Interviewer: The target is a tetratricopeptide repeat protein from Neisseria: MKAPRYLGLMYLNGEGVAQNAQTAFAYFTQAAAAGDITGQYWLGYCYENGIGTAKDVTQAVQWYQKSAARGDHVSQPAINALNRLGVKAN

The starting antibody Fv, with heavy (HC) and light (LC) chains each numbered sequentially, is: VH: EVQLVESGGGVVQPGRSLRLSCAASGFTFSDYSMHWVRQAPGKGPEWVAVIGRGGILTHSADSVKGRFTISRDNSFNTLYLQMNSLGPEDTAVYYCARIKPSRGGRIFQASLDFWGQGTLVTVSS VL: QSVLTQPPSVSGAPGQRVTISCTGSSSNIGDDGYVHWYQQLPGRAPKLLIFDNNKRPSGVPDRFSGSKSGTSASLAITGLQTEDEAYYYCQSADSDTDHKVFGGGTKVTVL

The two are predicted to dock like this:
Amino acid sequence: MKAPRYLGLMYLNGEGVAQNAQTAFAYFTQAAAAGDITGQYWLGYCYENGIGTAKDVTQAVQWYQKSAARGDHVSQPAINALNRLGVKAN
Amino acid sequence: EVQLVESGGGVVQPGRSLRLSCAASGFTFSDYSMHWVRQAPGKGPEWVAVIGRGGILTHSADSVKGRFTISRDNSFNTLYLQMNSLGPEDTAVYYCARIKPSRGGRIFQASLDFWGQGTLVTVSS
Amino acid sequence: QSVLTQPPSVSGAPGQRVTISCTGSSSNIGDDGYVHWYQQLPGRAPKLLIFDNNKRPSGVPDRFSGSKSGTSASLAITGLQTEDEAYYYCQSADSDTDHKVFGGGTKVTVL
């Protein structure tokens, strides 16, 4: 579950590989689809900032809401992002 | 030699803002991810935020939840921390620190191989 | 308080061996975790002492060593010297949240 998220972060920052936003986005999409709560946060981050995809705040909010749904400390980054955007966590 | 020099600390009232700077020299700044770490009096260090090499990747601790923004200017070899809505709990020495490069690109798992001298932020009324 | 638990203090006479524990969880000091150690002399910034569980940066004497087992890590200082009197902090990452986490620190006192 965590391996796709780590690959996404590696390509996002260009650590040991050439930086590649599209590849990072694809790996975060894979992590999010697998139910990685922090992967869902990073996918929302990509949509919010237009990383590897067109900027899309609606998609960002939807992925942040999925990440926030469990409501524990792992959800906290997504809860914080929703608060910053003025949107209810769920 | 690698140098990291923080500035911008001071005494401020609760609710105010400060902007910290960290001037880097002696290495290719744009090749390194950078962190802010703080240390309250008598306590251990607390991670605050990280920014990736190109400034795209940012992440921060829950305790600074949207109040603090990390940024960098690679043309001026400078790291920044914008701190808004400061409270007494933010009183600490603030260090900038450089990530030691590691294989596999695990930015969060890497050590911090150089630290600046720190700049003191005191939030009191 | 601190995500990683360290004893608040340890002490030893010059020449003795002391160890400092760092206890976490599977999400930070598990099989895939990397633990780093920092030495902080009074009035100074922390300095990297051990990285990647057991590696020493250039200039760190081999009397400092690190190890990791299960969800715990250990820093050992052999041949304890008076200049080793300092605070020592462990650090890892929380793989659930992609955060860096620190121990609360251990004061080493040289008797």

Designer: All structures and outcomes here are computed, not measured.

Interviewer: What do HC R53Y and LC S95Q do?

Designer: HC R53 hydrogen-bonds to target N13 and G14, and LC S95 to target K2 and R5. The variant scores below the start, which remains the parent. Tyrosine rests against target N13 and glutamine reaches target Y6, but the bonds to G14 and K2 disappear, which may outweigh those gains.

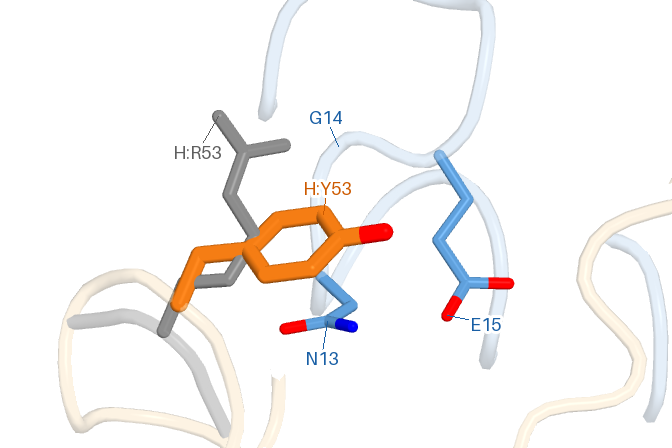
HC R53Y near target N13 and G14, with the old side chain gray, the new orange and the target blue. In every panel, a dashed line is a polar contact in that particular model; the text goes by what most predictions agree on, which may be fewer bonds.

Interviewer: And HC L57V with LC D98S?

Designer: HC L57 lies against target L12 and W42, while LC D98 forms a salt bridge with target R5 and a hydrogen bond with W42. This is a far poorer predicted binder, with no reliable placement. Shortening both side chains may leave W42 unsupported.

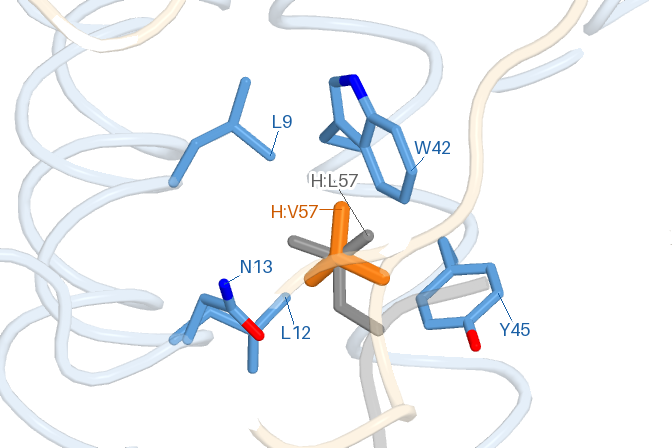
HC L57V beside target L12 and W42.

Interviewer: What about HC S33G, L57F and T58I, plus LC D96L?

Designer: Besides that leucine's packing, HC S33 bonds to target N13, HC T58 to target Y45, and LC D96 pairs with target K2. The calculation strongly disfavors the set. Phenylalanine adds target L9, but those polar links all vanish. Their combined loss may matter, though no swap is isolated.

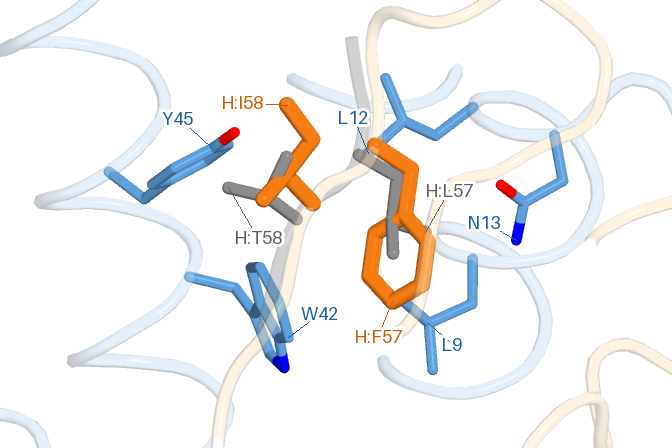
HC L57F and T58I near target L9, W42 and Y45.

Interviewer: Suppose HC L57I and F108G join LC S95L and T97S?

Designer: HC L57 and F108 share target W42, LC S95 meets target K2, and LC T97 touches target H73 and V74. By the model, this variant is much less likely to bind. Its position is uncertain, but removing the phenyl ring plausibly leaves a hydrophobic gap.

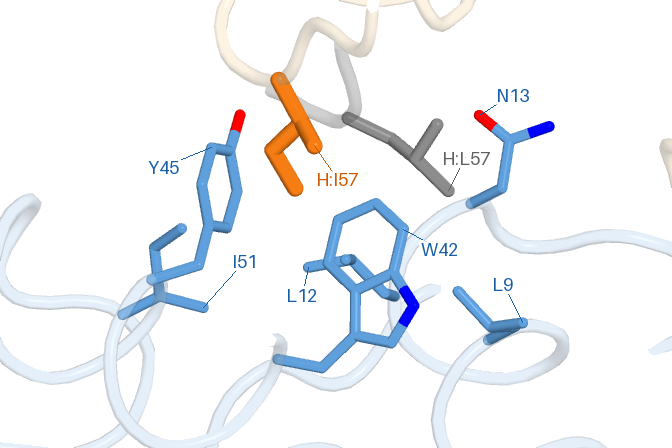
HC L57I, overlaid on the parent's pose, near target L12 and W42.

Interviewer: How do HC S33H and T58M fare?

Designer: The original hydroxyls bond to target N13 and Y45, respectively. The pair is predicted to be harmful. Histidine gains a bond to target E15, but methionine keeps only the backbone bond to Y45, and HC R53 loses its bond to N13. Small hydroxyl groups seem to suit these positions.

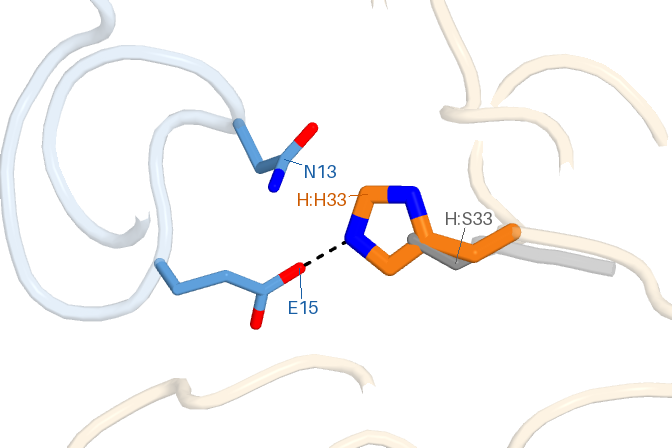
HC S33H with target N13 and E15.

Interviewer: What happens with HC G52Y and LC D96S?

Designer: HC G52 grazes target N13, and LC D96 contacts target K2, T38 and V74. The variant scores far below the parent, and no dependable complex emerges. A ring in place of glycine may crowd the loop.

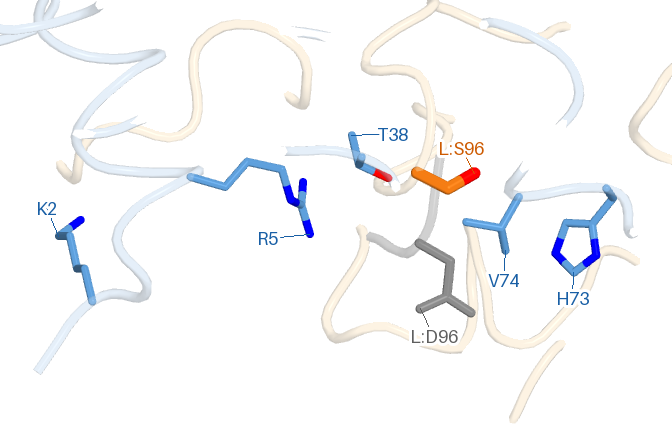
LC D96S near target K2, T38 and V74.

Interviewer: And HC G104L with LC S95F?

Designer: HC G104 brushes target M10, and LC S95 bonds to target K2 and R5. Together the swaps are predicted to be harmless but no help, so the parent stays. Leucine hardly engages. Phenylalanine keeps the backbone bond to R5 and lies against target K2 and Y6, perhaps offsetting the lost hydrogen bond.

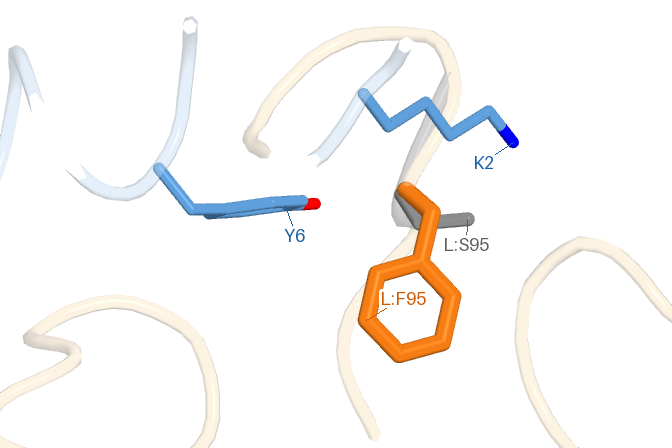
LC S95F beside target K2 and Y6.

Interviewer: What of HC G52H, H59I, G105R and R106Y?

Designer: The glycines make only glancing contact, HC H59 nestles among target Y41, W42 and P77, and HC R106 leans on target Y6. The result is a much poorer predicted binder. Without a trustworthy structure, crowding at HC 52 and lost histidine packing are only guesses.

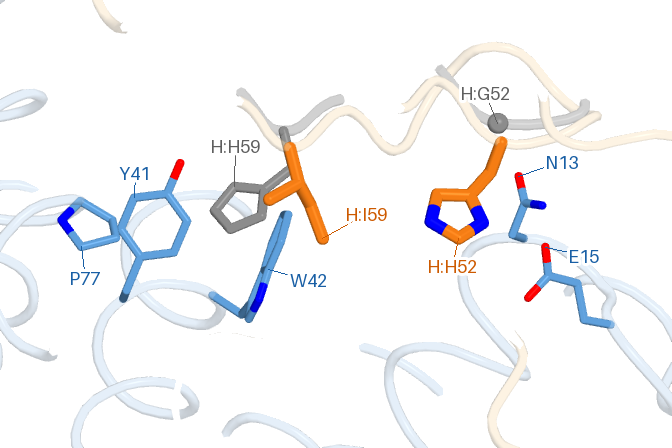
HC H59I and G52H near target N13, Y41, W42 and P77.

Interviewer: Consider HC I56V and G105L with LC D96I and H99L.

Designer: HC I56 touches target L12 and I51, and LC D96 pairs with target K2. HC G105 and LC H99 merely skim the surface. This combination is heavily disfavored by the calculation. Valine preserves its contacts and the leucines add little, while the K2 salt bridge goes and LC T97 leaves target H73. Which change costs most is unclear.

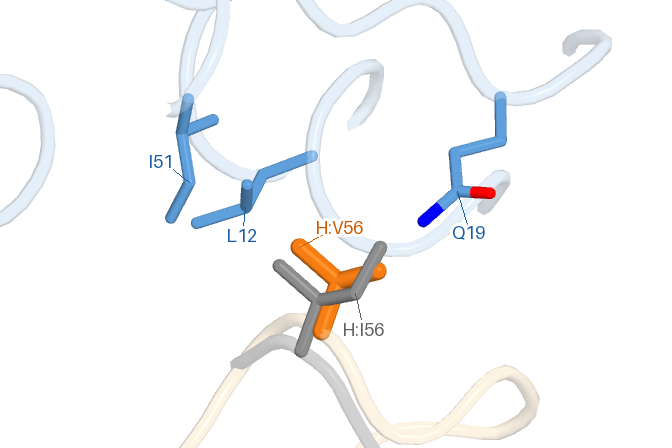
HC I56V with target L12, Q19 and I51.

Interviewer: How about HC G52Y, G104S and R106G with LC H99L?

Designer: Of these, only HC R106 has a substantial contact, with target Y6. The variant scores far below the parent. Tyrosine reaches target W42, but the Y6 packing is lost, as are links from HC R53, I56 and T58 to target N13, I51 and Y45, respectively. That suggests bulk at HC 52 displaces its loop.

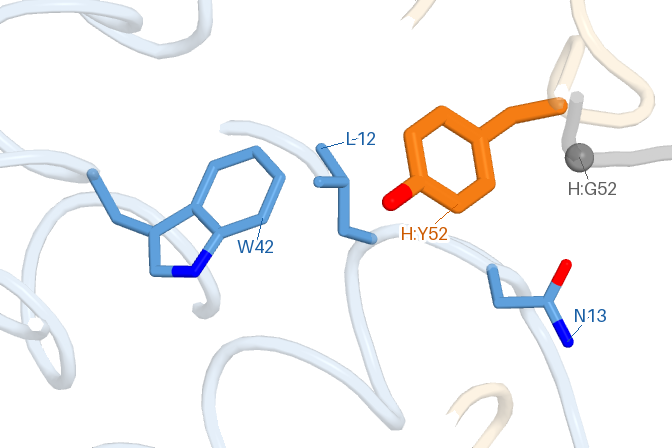
HC G52Y near target L12, N13 and W42.

Interviewer: What do HC P101R and Q109D do?

Designer: The proline has no lasting target contact, and the glutamine just brushes target Y6. This is a better predicted binder and becomes the parent. Neither new residue holds the target steadily, so the contacts don't explain the gain.

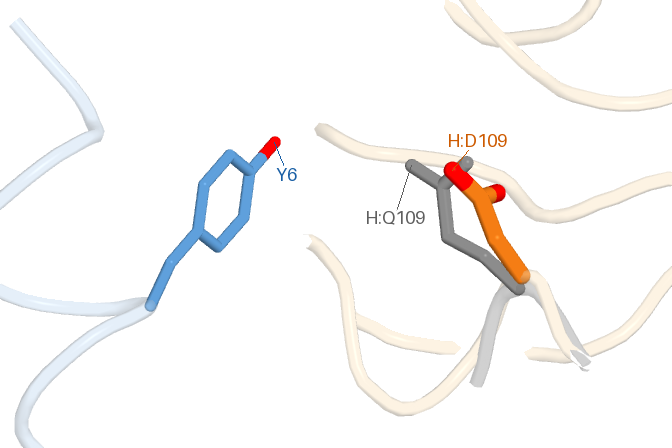
HC Q109D with target Y6.

Interviewer: From there, what about HC L57I, S102L and R106K with LC T97V?

Designer: Here HC L57 touches target L12, HC R106 bonds to target Y6, LC T97 meets target H73, and HC S102 has no steady partner. By the model, binding is less likely. Isoleucine and valine each touch more residues, but lysine lacks the Y6 hydrogen bond. Extra contact need not mean better fit.

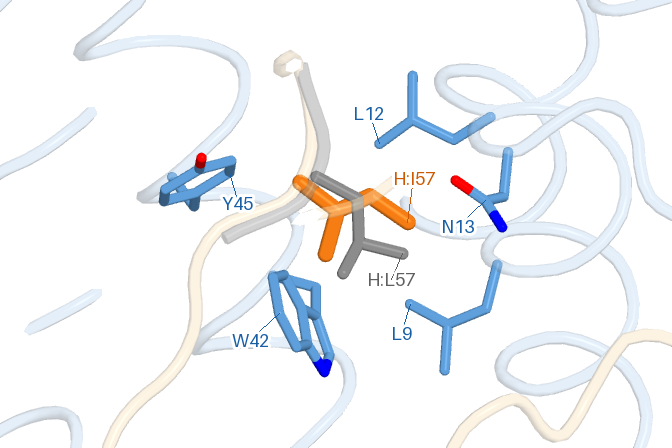
HC L57I beside target L12, N13 and W42.

Interviewer: And HC G54L and G105L with LC H99F and K100M?

Designer: HC G105 skims target Y6 and M10, LC H99 skims target P77, and the others have no steady contact. The calculation favors this variant, making it the parent. HC L54 now meets target Q19, HC L105 covers target L7 and M10, and LC F99 rests on target Q76 and P77. LC M100 stays unengaged. Added nonpolar packing probably helps, though HC G105L also appears in an earlier losing set.

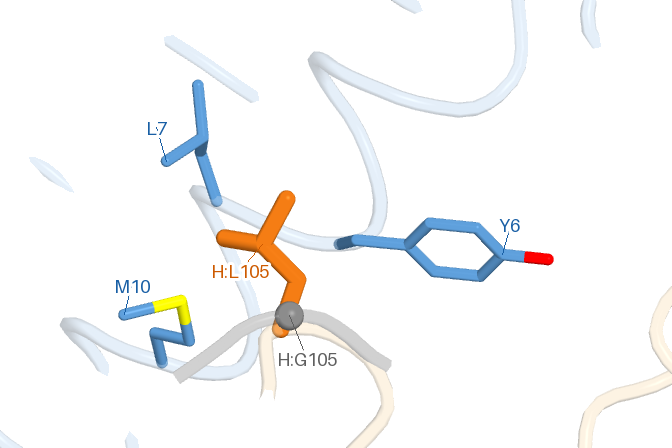
HC G105L near target Y6, L7 and M10.

Interviewer: What follows from HC G52K, R53L, I56M and L105I?

Designer: HC G52 borders target N13, HC R53 bonds to target N13 and G14, HC I56 touches target L12 and I51, and HC L105 has its new packing. The swaps are predicted to be very harmful, and the model cannot place the antibody with confidence. Crowding at HC 52 is again a possible cause.

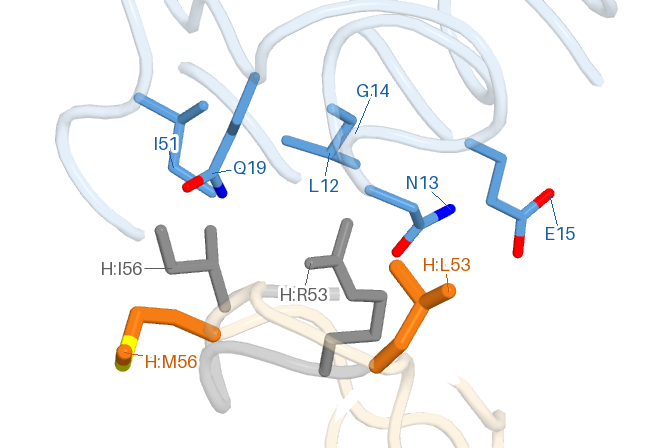
HC R53L and I56M near target L12, N13, G14 and I51.

Interviewer: How does HC I107V fare with LC S27F, D94S and S95D?

Designer: HC I107 lies against target L9 and E15. LC S27 grazes target H73, LC D94 bonds to it, and LC S95 bonds to target K2 and R5. The variant scores far below the parent. It gains a K2 salt bridge and packing against target H73 and V74, but loses the H73 bond. HC T58 also loses a bond to target Y45, and HC H59 and R106 lose packing, suggesting a wider shift.

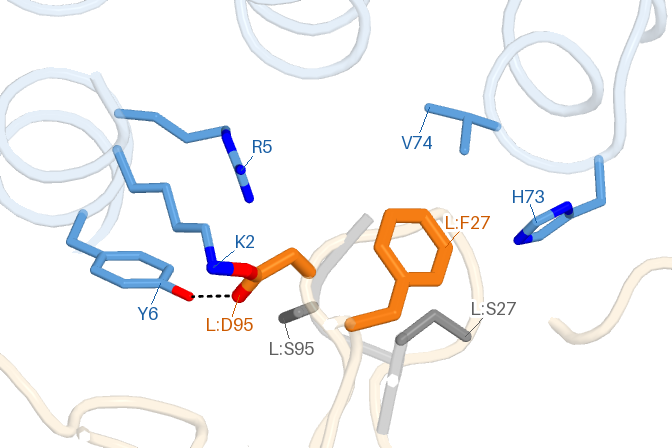
LC S95D and S27F near target K2, R5, H73 and V74.

Interviewer: And HC D31S and I99H with LC G33N and D96Y?

Designer: Only LC D96 steadily touches the target, at K2, T38, H73 and V74. The set is predicted to be helpful and is kept. Tyrosine retains the T38 backbone bond and V74 packing, and LC S27 gains a bond to target H73. LC 95 and 96 lose their polar links to target K2, so those appear dispensable here. No single swap can take the credit.

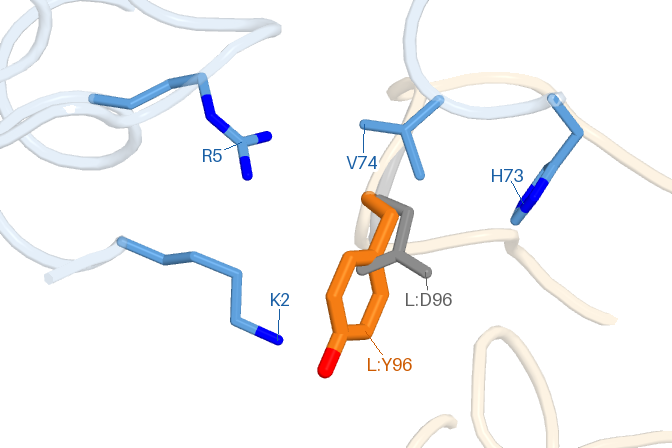
LC D96Y near target K2, H73 and V74.

Interviewer: Which design is best overall?

Designer: That one, a far better predicted binder than the start. It carries HC D31S, G54L, I99H, P101R, G105L and Q109D, with LC G33N, D96Y, H99F and K100M: VH: EVQLVESGGGVVQPGRSLRLSCAASGFTFSSYSMHWVRQAPGKGPEWVAVIGRLGILTHSADSVKGRFTISRDNSFNTLYLQMNSLGPEDTAVYYCARHKRSRGLRIFDASLDFWGQGTLVTVSS VL: QSVLTQPPSVSGAPGQRVTISCTGSSSNIGDDNYVHWYQQLPGRAPKLLIFDNNKRPSGVPDRFSGSKSGTSASLAITGLQTEDEAYYYCQSADSYTDFMVFGGGTKVTVL

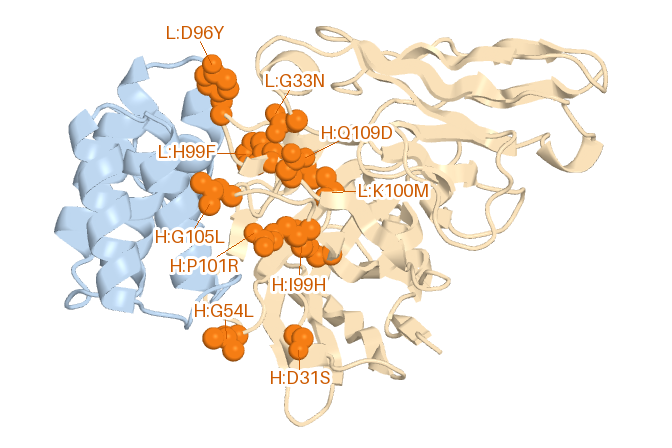
The final complex, with the target pale blue, the binder pale orange and changed side chains as orange spheres.

Interviewer: What does this target want from a binder?

Designer: The predictions favor a nonpolar center, with HC I56, L57 and F108 covering target L9, L12, W42 and I51, and the HC H59 ring alongside. Around it they keep hydrogen bonds from HC S33 and R53 to target N13 and from HC T58 to target Y45, plus acidic LC D98 against target R5. In the final model, HC R101 also pairs with target E15, and LC D31 with target K2.

At the edges, they favor leucines at HC 54 and 105 and aromatic rings at LC 96 and 99. They disfavor variants that enlarge HC G52, replace HC L57 or remove the hydroxyls at HC 33 and 58. Because the swaps come in groups, each single-position preference remains an inference.